User: A proline in a surface loop marks the binding site on this target, the 5'(3')-deoxyribonucleotidase from Cytophagales.

The target sequence is MPKRLNMSRKKTIAIDMDNVLVDIETNWINWYERELGVRVTREAMRGIPEDQAFPDPEAARKLLYQPGFFRGAPLMEGALEALEELNREYEIYIVSAAMEFPNSLLEKHDWIAEHFPFISWRNIVLCGDKSVIATDYMIDDHLKNLDFCKGIPVLFTAGHNIHVTKYTRVNNWKEATALFKRYLVA

The starting minibinder is SPLERLIAGLLAEFGTIYIIVDLPDPRAKAFGERTLGPALSRMARRGEARAVLVLRNKAYMVFEVEAP

Modelled complex:
């Protein structure tokens, strides 16, 4: 086969961490149940800001400061396989507004190193304001990050955003992978 | 507490109860968040109840509370 000259670079994706790669909803529910004894259902969290969905919101917010909350958080279903596949065709950046909770910085770094060792440290962005990110695509669960992103926005479904209609939506990593594969052909 | 004894008594009689908090009423909301939530947590930690928040919207917070 003749060698094809490729004059273009890989397209870039900024991938959110919380509720996109990391199942923060499940983690928070499980921590609240373990520490406070009350289980909050995912249905009870639908369409509500996460920090207001718990019976004792102040106690729930304190859990975010506990050692291990972020470090031990579960991987979002299908995320590992999806990033392995997409990393072949895209340059992936993992982007987290981690400065909102500075105690999370080391935990999030270590979490990424454990679960996504194939992502270079150069491609990890722990920041405050995501509007400075200039990737070709951004996948995120929060409108505040998508509203001002420079690239093409994709909304990842989370309980708090179920009523949002503004953006192209993916409900899971199977749908997200299929979407980004279609973007390669288009 | 008197609330925890009331709930325990109801669980002994009925096995499962539903507690509904009217969130637009600020007194009911404060009771739900400052008194009821913590009481259910204490009971659950002592093995006296199993509590699940099964619904929360703008109008209601609904707890399903079961005997252990």
């Amino acid at each position: 086969m003749p060698k094809r000259l490729n004059m273009s670079r890989k397209k870039t994706i900024a991938i959110d961490m919380d509720n996109v790669l990391v199942d923060i909803e499940t983690n928070w529910i499980n921590w609240y149940e373990r520490e406070l004894g009350v289980r909050v259902t995912r249905e009870a969290m639908r369409g509500i800001p996460e920090d207001q969905a718990f019976p004792d919101p102040e106690a729930a917010r304190k859990l975010l400061y506990q050692p291990g909350f972020f470090r031990g958080a579960p991987l979002m279903e299908g995320a590992l396989e999806a990033l392995e596949e997409l990393n072949r065709e895209y340059e992936i950046y993992i982007v987290s507004a981690a400065m909102e909770f500075p105690n999370s910085l080391l935990e999030k770094h270590d979490w990424i190193a454990e679960h996504f060792p194939f992502i270079s440290w150069r491609n990890i962005v722990l920041c405050g304001d995501k509007s400075v990110i200039a990737t070709d695509y951004m996948i995120d669960d929060h409108l505040k990050n998508l509203d001002f992103c420079k690239g093409i926005p994709v909304l990842f479904t989370a309980g708090h955003n179920i009523h949002v209609t503004k953006y192209t939506r993916v409900n899971n990593w199977k749908e997200a992978t299929a979407l980004f594969k279609r973007y390669l052909v288009a | 507490s008197p609330l925890e004894r009331l709930i325990a008594g109801l669980l002994a009689e009925f096995g499962t109860i539903y507690i509904i908090v009217d969130l637009p009423d600020p007194r009911a909301k404060a009771f739900g968040e400052r008194t009821l939530g913590p009481a259910l947590s204490r009971m659950a930690r002592r093995g006296e109840a199993r509590a699940v928040l099964v619904l929360r919207n703008k109008a209601y917070m609904v707890f399903e509370v079961e005997a252990p």

How do they meet?

Advisor: The binder's second strand pairs with the target backbone at R39 and T41, while its second helix and third strand flank that proline, P55. All structures and outcomes here are computed from a model of the interface, not measured.

User: The first round mutates R to N at position 56, on the second strand. The arginine touches target A44, I48 and A53 and hydrogen-bonds to the Q52 backbone. Describe how the variant binds.

Advisor: It is predicted to bind much like the baseline, so R56 stays. Asparagine keeps only target A44 and I48, suggesting the other contacts are dispensable.

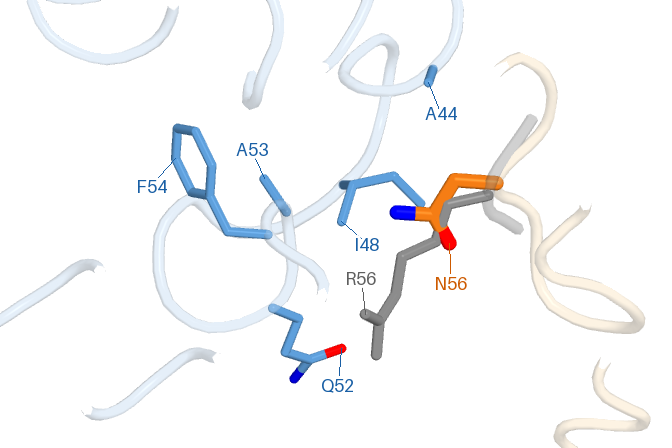
R to N at position 56 beside target A44, I48 and Q52, with the old side chain gray, the new orange and the target blue. These views use one predicted model apiece and draw its polar contacts as dashes; the text follows the consensus of the predictions, so the two can differ.

User: Imagine F to A at position 63, where the third strand rests against target P55. How would affinity compare?

Advisor: Predicted affinity is lower, and the placement becomes uncertain. A methyl group probably cannot replace an aromatic ring against proline. F63 stays.

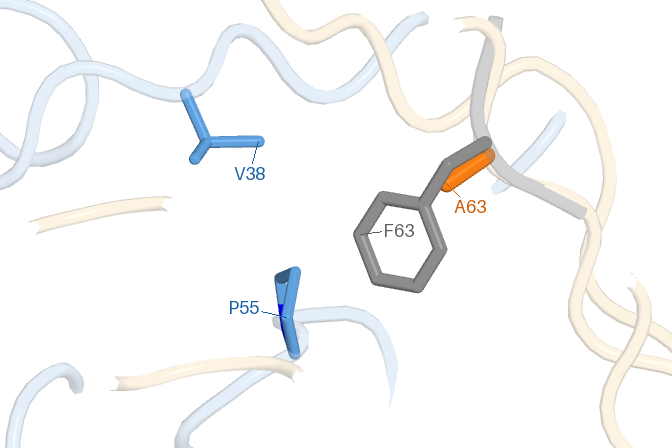
F to A at position 63, near target V38 and P55.

User: Is binding worse or better with R to V at position 56, replacing the arginine that reaches target Q52?

Advisor: Worse, in the prediction, with no reliable pose, so it is dropped. Since asparagine is tolerated, valine's branched, nonpolar side chain may be the difficulty.

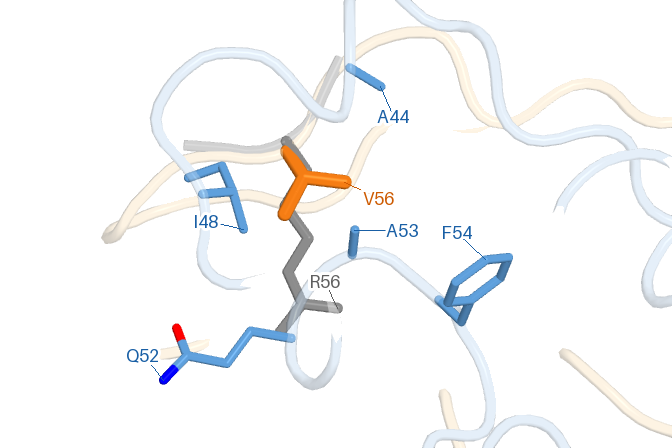
R to V at position 56, near target A44, I48 and Q52.

User: This round combines K to R at position 29, V to F at 52, L to F at 53 and R to K at 56. K29 has no steady contact, V52 touches target R39, L53 meets target V40, A44 and P55, and R56 is as before. Describe the binding.

Advisor: Modelled binding is about the same, and the baseline stands. Binder F52 still touches target R39, F53 adds target A53 and F54, and K56 keeps target I48 and Q52. Gains and losses could be cancelling.

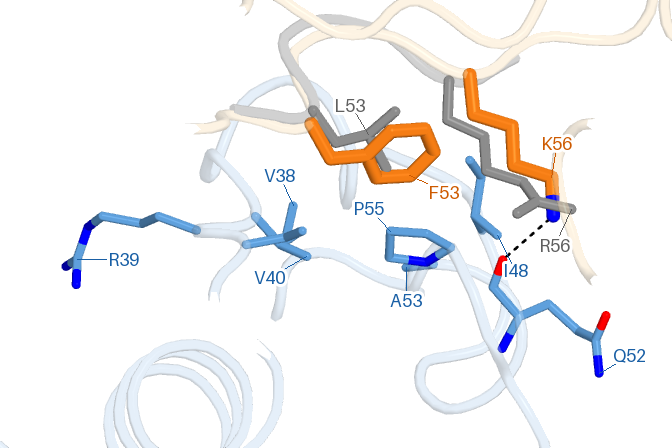
L to F at position 53 and R to K at 56, near target V40, I48, Q52 and P55.

User: Imagine G to Y at position 37, where the second helix only grazes target P55. What happens to affinity?

Advisor: Predicted affinity rises, and this becomes the baseline. Tyrosine lies against target P55, probably covering surface that glycine leaves bare, although a few contacts elsewhere lapse.

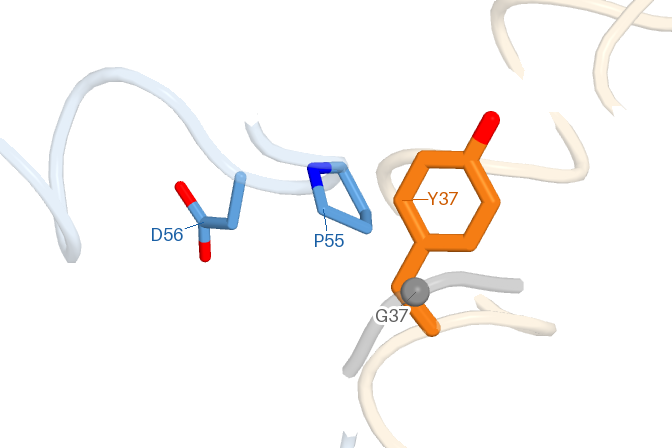
G to Y at position 37, near target P55 and D56.

User: Is binding worse or better with A to R at position 51, whose backbone pairs with target R39?

Advisor: Far worse, by prediction, and no dependable pose emerges. A long, charged side chain may crowd the paired strands near target V38. Alanine stays.

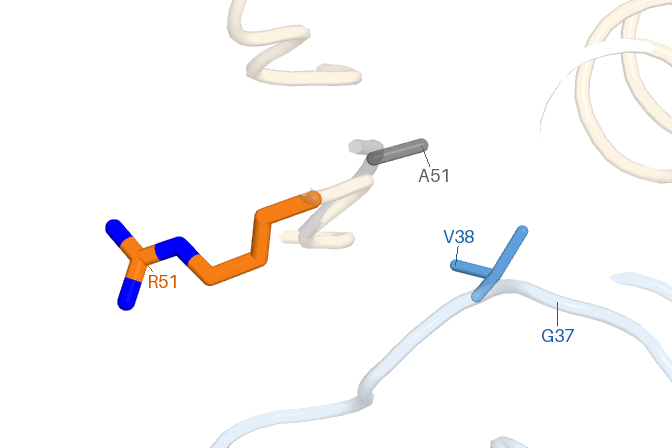
A to R at position 51, overlaid on the earlier pose near target G37 and V38.

User: Describe binding with V to Y at position 52, where valine leans on target R39.

Advisor: It is predicted to be much tighter, giving a new baseline. Tyrosine also contacts R39, and a ring plausibly offers arginine a broader surface. Binder Y37 also gains target V38, D56 and a hydrogen bond to Y32.

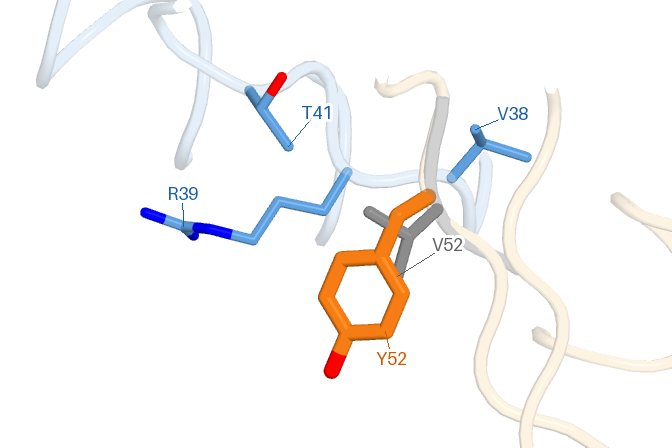
V to Y at position 52, near target V38, R39 and T41.

User: Imagine L to R at position 53. The leucine touches target V40, A44 and P55, and its backbone bonds to R39 and T41. How would affinity compare?

Advisor: Expected affinity is far lower, so leucine stays. The binder sits differently, and arginine finds no steady contact. This hollow accommodates leucine or phenylalanine but probably resists burying a charge.

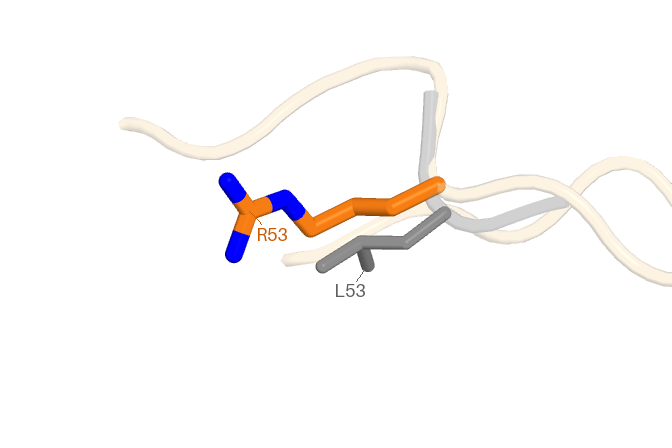
L to R at position 53, with the old binder overlaid on the variant's pose and no target residue drawn.

User: Is binding worse or better with Y to P at position 37, replacing the ring against target Y32, V38, P55 and D56?

Advisor: Far worse, as modelled, and tyrosine stays. Proline merely brushes target L36 and P55. It gives up the ring's packing and may distort the helix.

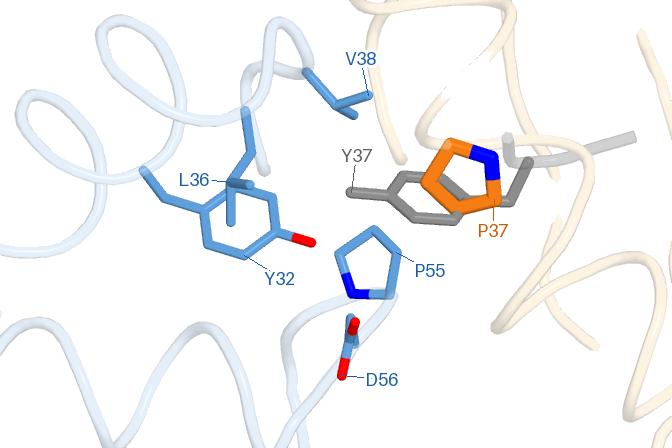
Y to P at position 37, near target Y32, L36, V38 and P55.

User: Describe binding with K to R at position 29 alone, a helix position without steady target contact.

Advisor: Predicted binding matches the baseline, which stays. Arginine makes no lasting contact either, and the charge is conserved.

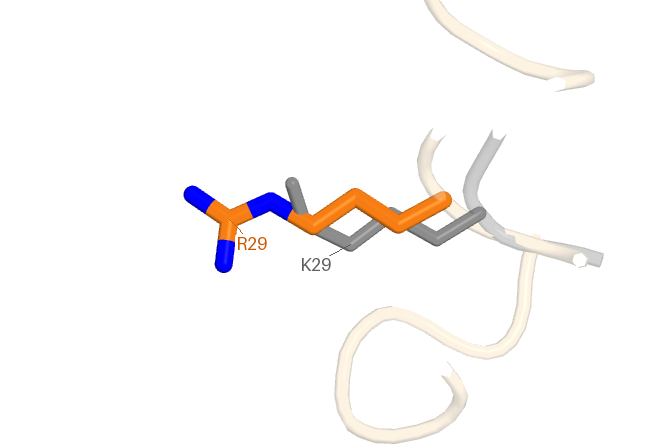
K to R at position 29, with no target residue close enough to draw.

User: Imagine A to V at position 51, where alanine contributes only its backbone pairing with target R39. How would affinity compare?

Advisor: Computed affinity is higher, and valine joins the baseline. It keeps the pairing and touches target V38, while binder M61 reaches P55. Compact, strand-favoring valine seems to fit where arginine does not. Binder Y37 loses its extra contacts, so those appear optional.

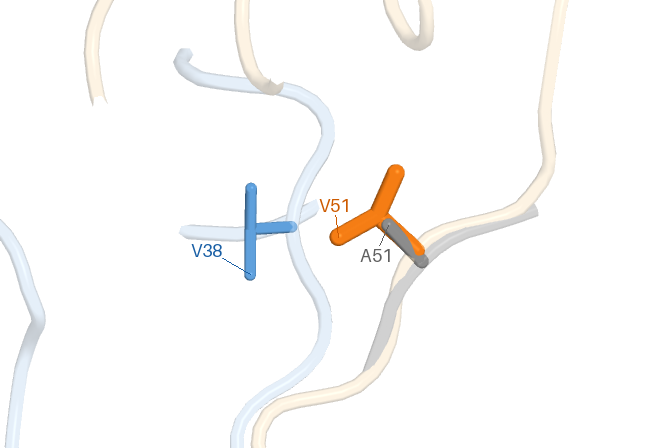
A to V at position 51, beside target V38.

User: Is binding worse or better with Y to F at position 52, against target R39?

Advisor: Neither, in the prediction, so tyrosine stays. Phenylalanine keeps the contact, suggesting the ring matters more than the hydroxyl. Its lack of benefit in the earlier combination may reflect the different surrounding residues.

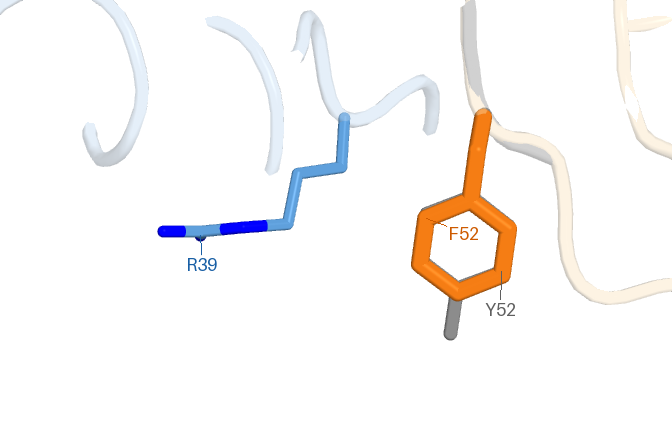
Y to F at position 52, beside target R39.

User: Describe binding with R to E at position 56, where arginine now touches target A44 and I48 and bonds to the Q52 backbone.

Advisor: It is predicted to be much weaker, so the mutation is dropped. Glutamate touches target A44, I48 and A53 but loses the hydrogen bond, and binder L53 loses target A44. Neutral asparagine tolerates losing that bond, so negative charge near backbone oxygens is the likelier problem.

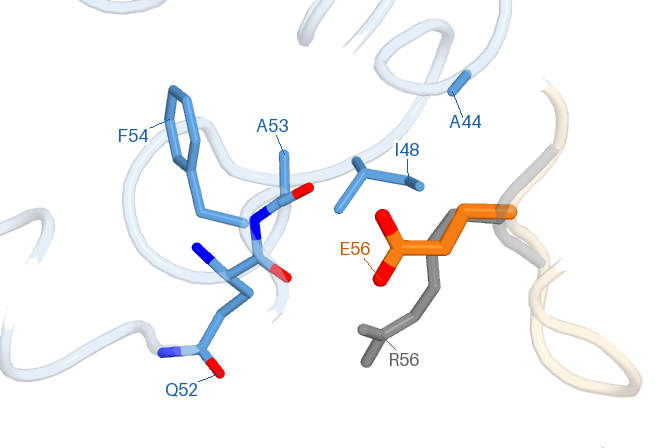
R to E at position 56, near target A44, I48, Q52 and A53.

User: Imagine P to A at position 2, L to V at 23, P to R at 24 and R to N at 56 together. Only R56 has steady contacts, with target A44, I48 and Q52. How would affinity compare?

Advisor: Predicted affinity is higher, and all four enter the baseline. N56 touches target A44 and bonds to the Q52 backbone, while the others remain off the interface. The contacts do not explain the gain, and no single mutation can take credit.

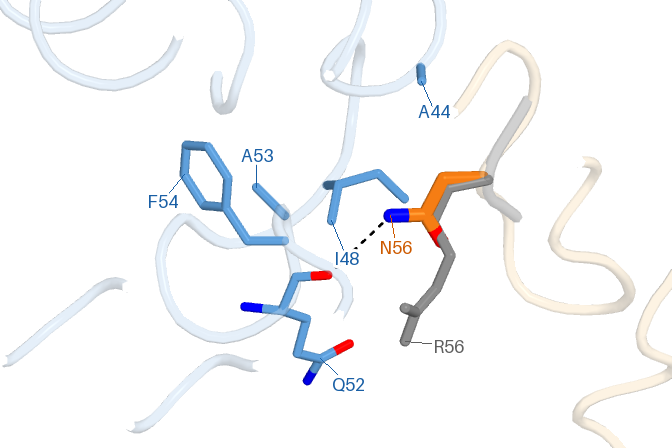
R to N at position 56, near target A44, I48 and Q52.

User: Is binding worse or better with R to Y at position 45, where the second helix touches target L36?

Advisor: Far worse, by prediction, so arginine stays. Tyrosine makes no steady contact. Perhaps its rigid ring cannot follow arginine's flexible reach, or the positive charge matters near target E35.

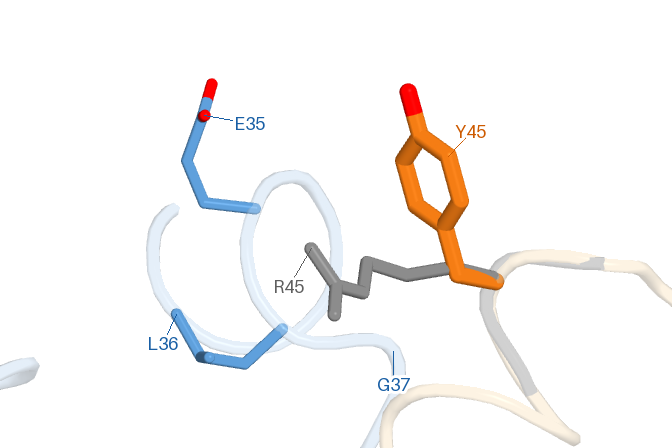
R to Y at position 45, near target E35, L36 and G37.

User: Which design is best overall, and what does this target want?

Advisor: The best carries A2, V23, R24, Y37, V51, Y52 and N56. It has a confidently modelled interface and is predicted to bind far better than the start.

Its sequence is SALERLIAGLLAEFGTIYIIVDVRDPRAKAFGERTLYPALSRMARRGEARVYLVLNNKAYMVFEVEAP

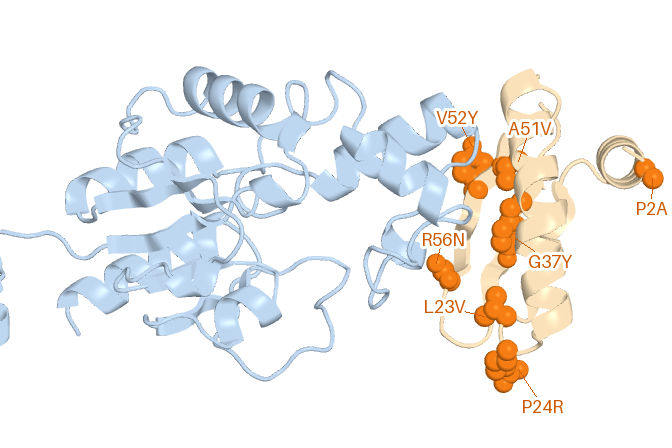
The final complex, with the target pale blue, the binder pale orange and side chains that differ from the start as orange spheres.

The predictions favor a binder strand paired with target R39 and T41. It carries a compact hydrophobic residue at 51 against target V38, an aromatic at 52 against R39, and a hydrophobic residue at 53 among V40, A44 and P55. Binder rings at 37 and 63 should flank target P55, with arginine at 45 against L36 and arginine or asparagine at 56 near Q52. The predictions argue against arginine at 51 or 53, valine or glutamate at 56, proline at 37, tyrosine at 45 and alanine at 63.